Sixty-eight residues against the lyase CpcS/CpeS

The target was the chromophore lyase CpcS/CpeS from an unclassified Synechococcus, or possibly one domain of it. The site was a face of beta strands bordered by loops, where greasy residues such as Leu25, Trp119, Phe144 and Ile148 lay among polar ones, including Arg43, Arg117 and Arg150.

Target sequence: MSDHPFPPEDPKTFLTLCAGEWMSLRSSFELSEGDDDWHASERGELKVSYDQGADQSVGRLEVVPPSGHASRLEFSADGRLAIQGGAQETTGLWRFWPDGSMELTLPQADGVVVQERIWFTRANLRLRSTTAVDGEGHPLQGSFCTDIRRVSKPAS

Starting binder: DEDEDEDELIEELLDKAEKIARLAIKYIIREPRDAIEKKRELDADRIWRAFYLYHRLFSSELIEAVLQ

Modelled complex:
């Protein structure tokens, strides 16, 4: 069992717990219409590292998904979230809730907003719910992720 | 040898996790009875609560295995 406090009591502790090698399952679904893409799933490795970041930062995560294109997420103490990855920087918001969960709000193109809620049921089991909503607040698409921490090292 | 056992365990756990996600999608978010009206009233908060609830209801074996 991990020595980390559980559930996380503050956002810095939450972010440090995110660090690790994870096997991730994403189950995606459409919310607007149709049965054609009712459920699709994919699996992959997710590598996450943590560092303190800038002076006004609660922490910074680097996330390397199976595609290999790293994203860097900086969580500022004032609730702003800066994401670097792909062609452009994205600025959004983060919030840490009393139940120990982290909420991300990420504006996208065309008025679409992605909302993600992240929480740990155990130190080695992380759950995520991602929802894209349109400018009128209607859900378009969602996904549920289950992340299971790999605790042994791969053989070299 | 231990790495192979962990990988096999993780895959088995992800199989269970996929079933949990399918249940959450089917019965809480896409339940056919009243589904159209309820889908129009969904928001991100209700969607993540559905996923969380189903993990609480069906994940005791998953949680126990992850503690290993």
């Amino acid at each position: 069992m991990s020595d980390h406090p559980f559930p996380p009591e503050d956002p810095k502790t939450f972010l440090t717990l995110c660090a690790g090698e994870w096997m991730s399952l994403r189950s995606s679904f459409e919310l607007s219409e149709g049965d054609d893409d009712w459920h699709a799933s994919e699996r992959g490795e997710l590598k996450v590292s943590y560092d303190q970041g800038a002076d006004q930062s609660v922490g910074r995560l680097e996330v390397v998904p199976p595609s290999g294109h790293a994203s860097r997420l900086e969580f500022s103490a004032d609730g702003r979230l800066a994401i670097q990855g792909g062609a452009q920087e994205t600025t959004g918001l983060w919030r840490f809730w009393p139940d120990g969960s982290m909420e991300l709000t990420l504006p996208q193109a065309d008025g679409v907003v992605v909302q993600e809620r992240i929480w740990f049921t155990r130190a080695n089991l992380r759950l995520r719910s991602t929802t894209a909503v349109d400018g009128e607040g209607h859900p378009l698409q969602g996904s549920f992720c289950t992340d299971i921490r790999r605790v042994s090292k791969p053989a070299s | 040898d231990e790495d192979e056992d962990e990988d096999e365990l993780i895959e088995e756990l992800l199989d269970k996790a996929e079933k949990i996600a399918r249940l959450a999608i089917k019965y809480i978010i896409r339940e056919p009875r009243d589904a159209i009206e309820k889908k129009r009233e969904l928001d991100a908060d209700r969607i993540w609560r559905a996923f969380y609830l189903y993990h609480r209801l069906f994940s005791s074996e998953l949680i126990e295995a992850v503690l290993q």

This 68-residue minibinder laid two helices across the site. Every structure here, and every gain, loss or tie, was computed rather than measured. Each variant was made from the running best, initially the starting binder, and compared with it.

L14W+F51V ranked far worse. The binder's Leu14, in the first helix, had rested against the target's Arg43 and Ile148, while its Phe51, in the second, had covered a patch including Trp119, Leu127 and Phe144. One swap added bulk and the other removed it, but the variant could not be placed reliably, leaving the cause open.

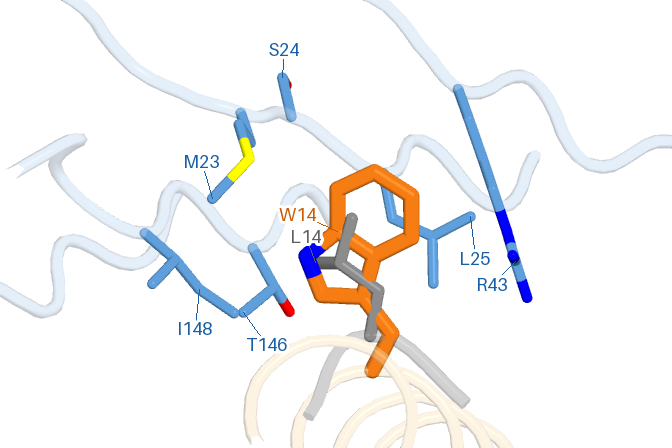
L14W near the target's Met23, Leu25, Arg43 and Ile148, with the old side chain gray, the new one orange and target residues blue. The close-ups each come from a single predicted structure, whose polar contacts are dashed; only those that persist from model to model count as bonds in the text.

D3N+L14Q also scored far below the start. Binder Asp3 had hydrogen-bonded to the target's Ser152, which asparagine could in principle do too. Putting polar glutamine beside the target's greasy Ile148 seemed the likelier problem, although there was again no trustworthy pose to inspect.

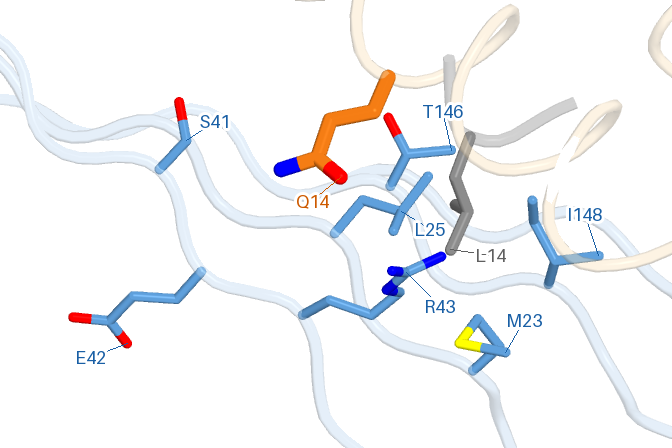
L14Q near the target's Leu25, Arg43 and Ile148.

P32Y+F51Y gave a predicted gain and became the running best. At the end of the binder's first helix, Pro32 had lacked a lasting contact, whereas Tyr32 reached the target's Leu31. Binder Tyr51 kept a ring against the target's Trp119, Leu127 and Phe144 and added a hydrogen bond to Thr146, a natural job for a hydroxyl at the edge of a greasy patch. The binder's Asp45 also gained a salt bridge to target Arg117. Either tyrosine, or both, could have been responsible.

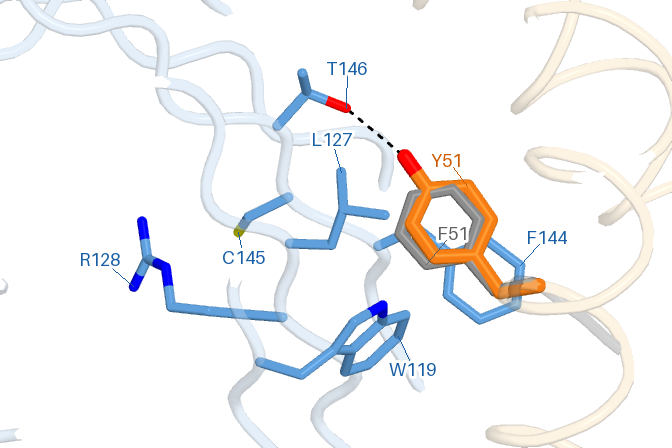
F51Y among the target's Trp119, Leu127, Phe144 and Thr146.

With Y32E+R33M, predicted affinity decreased sharply. Glu32 only grazed the target's Leu31, and Met33 gave up the hydrogen bond that the binder's Arg33 had made to the backbone of target Gly34. A carboxylate is a poor partner for leucine and methionine's side chain cannot donate that bond, so both swaps plausibly loosened the hold on this loop.

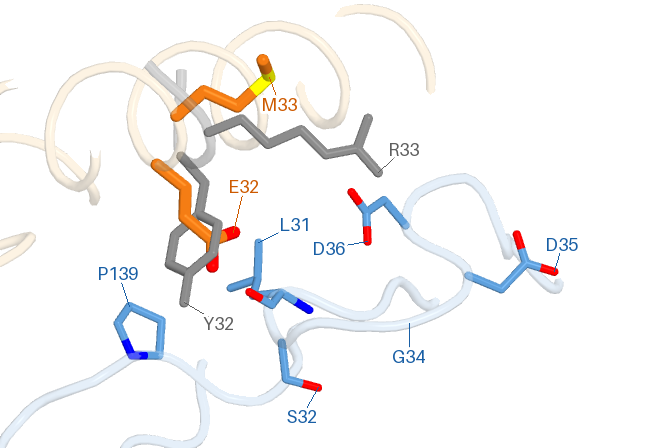
Y32E+R33M beside the target's Leu31, Gly34 and Asp35.

I10V+I47R brought a large predicted loss. In the binder's first helix, the shorter Val10 still met the target's Met23 and Ile148 but no longer reached Arg150. In the second, Ile47 had sat against the target's Pro139 and Phe144, while Arg47 merely brushed Gln115 in a shifted pose. A long, charged side chain probably suited that nonpolar spot badly, though the trim at position 10 may have contributed.

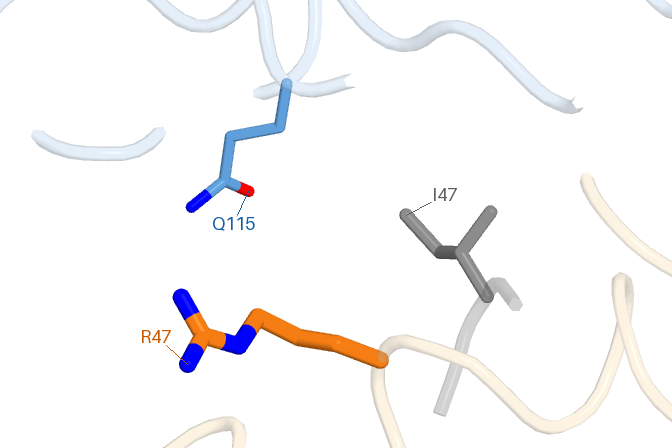
I47R near the target's Gln115, with the old binder overlaid on the new pose.

E6K+Y51N ranked worse. Binder Glu6 had lain against the target's Arg150 and hydrogen-bonded to the backbone of Val151 and Ser152. Lys6 reversed the charge and hardly engaged that stretch. Binder Asn51 touched the target's Ser129 and Phe144 but lost Trp119, Leu127 and the bond to Thr146, suggesting that a small polar group could not cover the same ground as a ring.

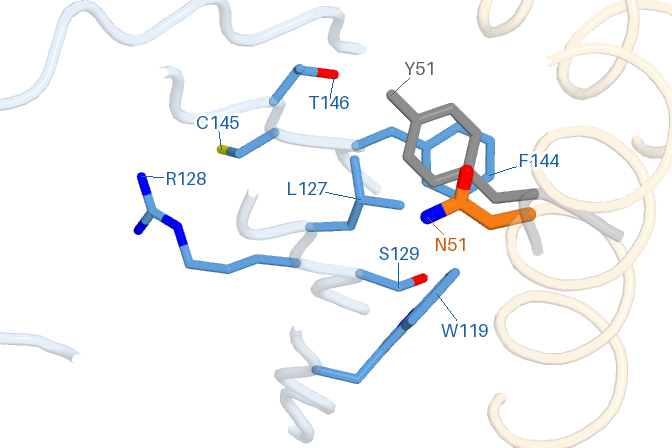
Y51N among the target's Trp119, Leu127, Ser129 and Phe144.

W48N+V66I scored below the running best. In the binder's second helix, Trp48 had spread its broad ring over the target's Arg117, Trp119 and Ser129, and Asn48 held none of them. The pose moved, and the salt bridge from binder Asp45 disappeared. Binder Val66 had only skimmed the target and Ile66 made no consistent contact, so the missing tryptophan was the more likely cause.

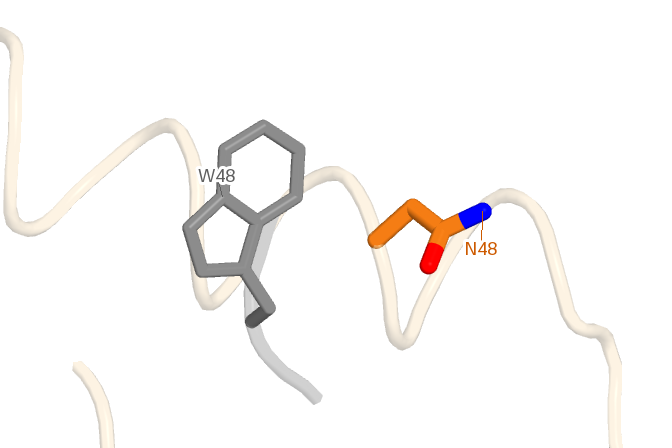
W48N with the old binder overlaid on the new pose and no target residue near enough to draw.

Y51M+I63V left predicted affinity about unchanged, and the running best stayed. The binder settled differently, with Met51 still on the target's Phe144 but now meeting Phe29, Thr131 and Gly142. Near the end of the second helix, Val63 touched target Thr121, where Ile63 had only brushed Leu125. A flexible, greasy methionine apparently found enough alternative packing to make do without a ring or the Thr146 hydrogen bond.

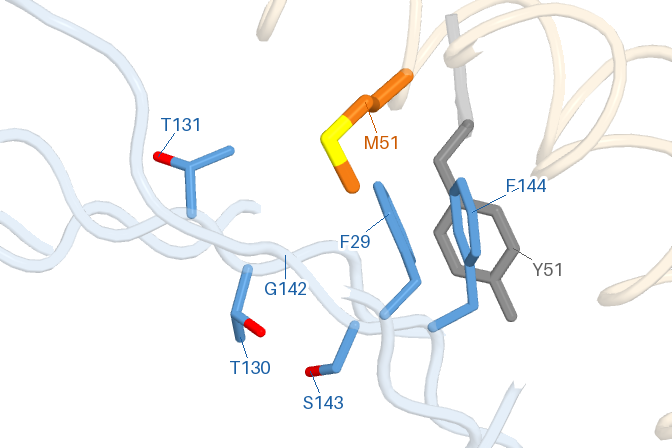
Y51M near the target's Phe29, Thr131 and Phe144, with the old binder overlaid on the new pose.

E2D+E18V ranked far worse. Binder position 2 had no stable contact in either form. Glu18, midway along the first helix, had lain on the target's Leu25, hydrogen-bonded to Ser41 and formed a salt bridge with Arg43. Val18, short and uncharged, touched target His39 instead. Losing that combination of packing and polar bonds was the likeliest explanation.

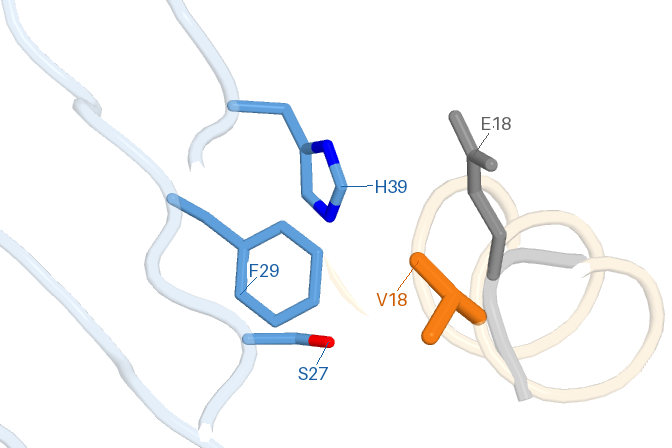
E18V near the target's Ser27, Phe29 and His39, with the old binder overlaid on the new pose.

D3N+A44T produced a predicted loss. Binder Asn3 hydrogen-bonded to the target's Ser152, which Asp3 only grazed in the running best. At the start of the binder's second helix, however, Ala44 had fitted against the target's Gln115 and Thr131, and Thr44 kept neither contact. Binder Ile47 and Tyr51 also lost some packing, hinting that branched threonine sat awkwardly where a methyl group had been enough.

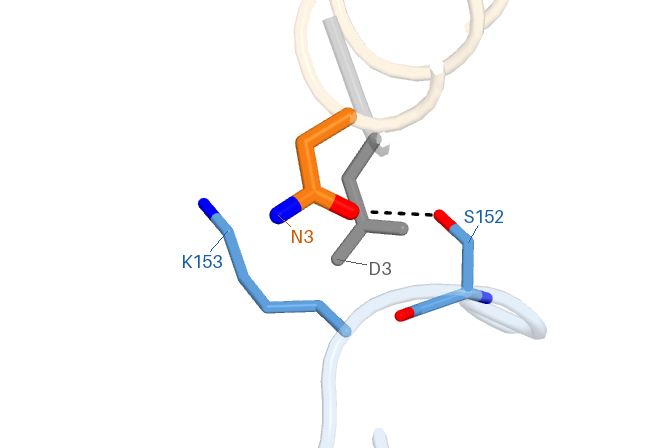
D3N beside the target's Ser152 and Lys153.

L14W+R33N scored far below the running best. Binder Trp14 kept leucine's partners and added the target's Met23, Ser24 and Leu25, but the pose shifted and binder Asp15 lost its salt bridge to target Arg43. The larger ring may have won its contacts by displacing its neighbors. Binder Asn33 also failed to keep arginine's bond to the target's Gly34 backbone, so the blame could not be assigned to one swap.

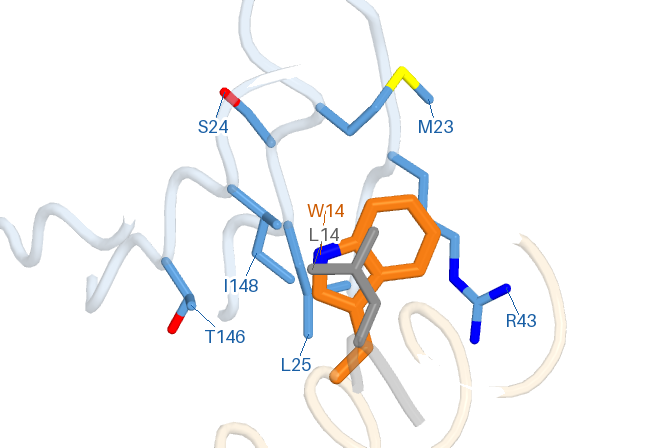
L14W among the target's Met23, Ser24, Leu25, Arg43 and Ile148.

For L13Y+D15G, the predicted loss was large. Both swaps lay in the binder's first helix. Tyr13 kept leucine's contact with the target's Ile148 and added Leu125, but Gly15 gave up the salt bridge to Arg43, and binder Leu14 lost touch with that arginine too. Glycine also tends to destabilize helices, so it may have outweighed any benefit from the tyrosine.

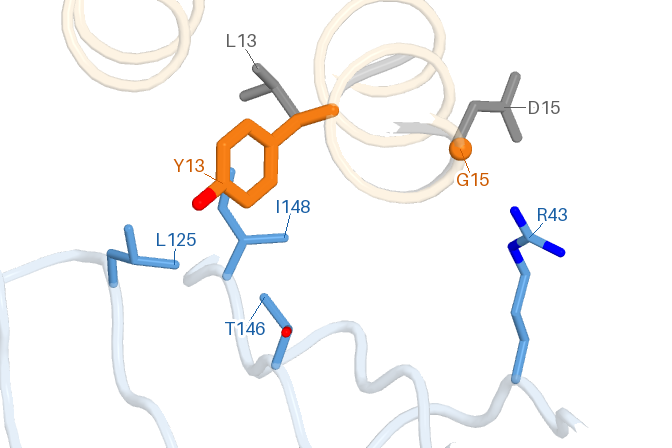
L13Y+D15G near the target's Arg43, Leu125 and Ile148.

D15E+I25A ranked worse. Binder Glu15 kept the negative charge yet only skimmed the target's Arg43, without a salt bridge. Farther along the helix, Ile25 had nestled among the target's Ser27, Phe29, His39 and Phe144, while Ala25 reached only Phe29, and the pose moved. Both the longer acid and the underfilled aromatic cluster could have counted against it.

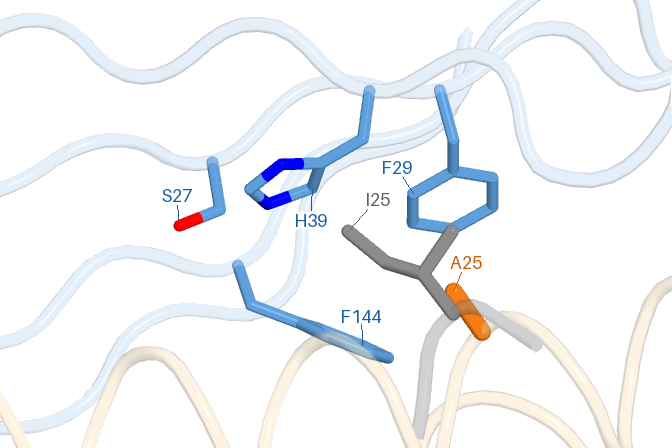
I25A among the target's Ser27, Phe29, His39 and Phe144.

Predicted affinity decreased steeply with E18M+K26V, and no dependable pose emerged. Binder Lys26 had made no regular contact with the target. Met18 had roughly glutamate's length but lacked its carboxylate for the target's Ser41 and Arg43. That fitted the earlier valine result, though an effect of Val26 on the helix could not be excluded.

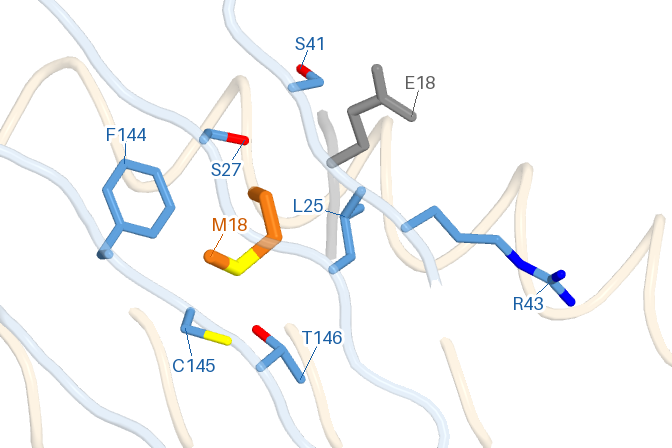
E18M near the target's Leu25, Ser41 and Arg43.

D7E+D43T scored above the running best and replaced it. Binder Glu7 preserved aspartate's salt bridge to the target's Arg150. In the binder's connecting loop, Asp43 had brushed target Pro139, whereas Thr43 made no lasting contact and neighboring Leu42 now leaned on that proline. The salt bridge from binder Asp45 was lost. These small, mixed changes did not clearly explain the gain.

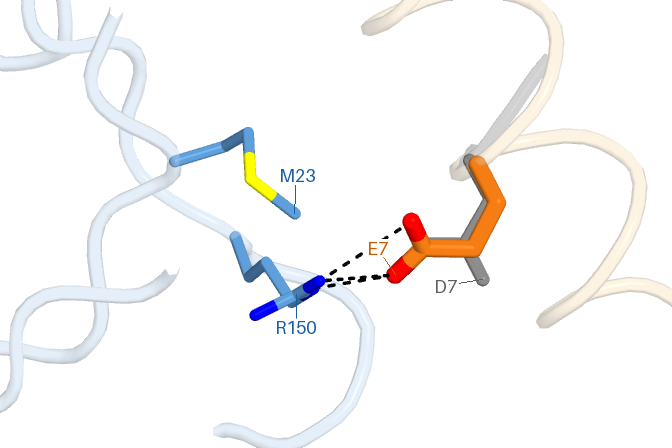
D7E beside the target's Met23 and Arg150.

L14Q+E18D ranked far worse than the new running best. Binder Gln14 touched the target's Leu25 and Arg43 but lost Ile148. Binder Asp18 kept the hydrogen bond to target Ser41 but lost both the Leu25 packing and the Arg43 salt bridge, suggesting that the right charge on a shorter side chain was not enough. Binder Asp3 and Glu6 also lost contacts with the target's tail.

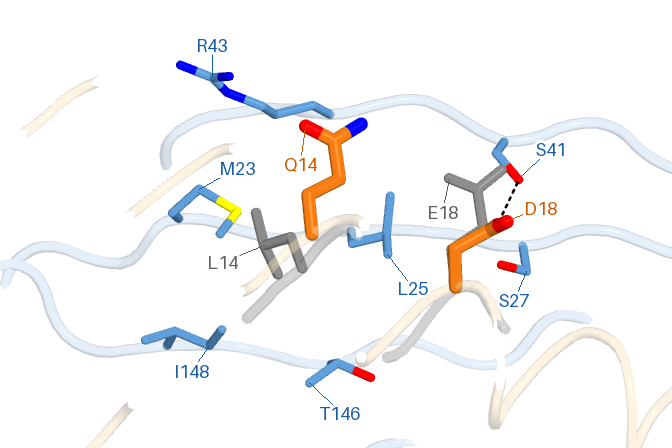
L14Q+E18D near the target's Leu25, Ser41, Arg43 and Ile148.

The overall best therefore carried P32Y+F51Y and D7E+D43T. It ranked far better than the start, with a confidently predicted interface.

Final binder: DEDEDEEELIEELLDKAEKIARLAIKYIIREYRDAIEKKRELTADRIWRAYYLYHRLFSSELIEAVLQ

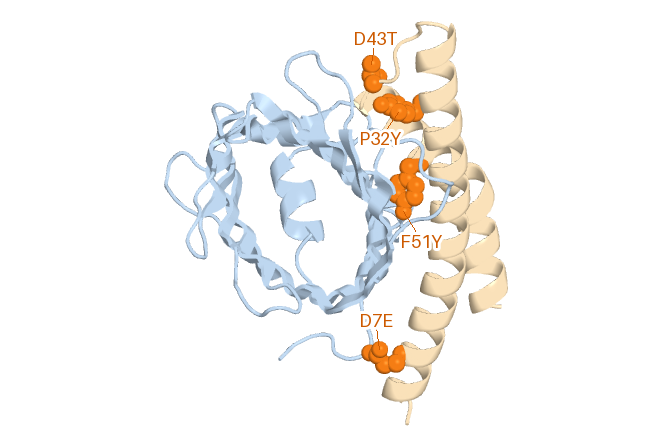
The final complex, with the target pale blue, the binder pale orange and side chains that differ from the start as orange spheres.

Since the swaps came in pairs, the lessons for single positions remained inferences. Along the binder's first helix, the predictions favored acids facing the target's arginines: Glu6 and Glu7 near Arg150, and Asp15 and Glu18 at Arg43, alongside the untested Glu11. Between them, they favored medium-sized greasy side chains, with Ile10 on target Met23 and Leu14 on Ile148. Farther on, binder Ile25 filled the space by target Phe29 and Phe144, and Tyr32 met Leu31, with Arg33 best left in place.

On the second helix, the predictions favored a small Ala44, a nonpolar Ile47 on target Pro139 and Phe144, and a broad Trp48 over target Arg117 and Trp119. Binder position 51 suited a large, mostly nonpolar residue, with tyrosine also bonding to target Thr146 and methionine apparently tolerated. The swaps to avoid were those that removed or resized the acids at Arg43, put tryptophan or glutamine at binder position 14, or traded well-seated greasy side chains for small or charged ones.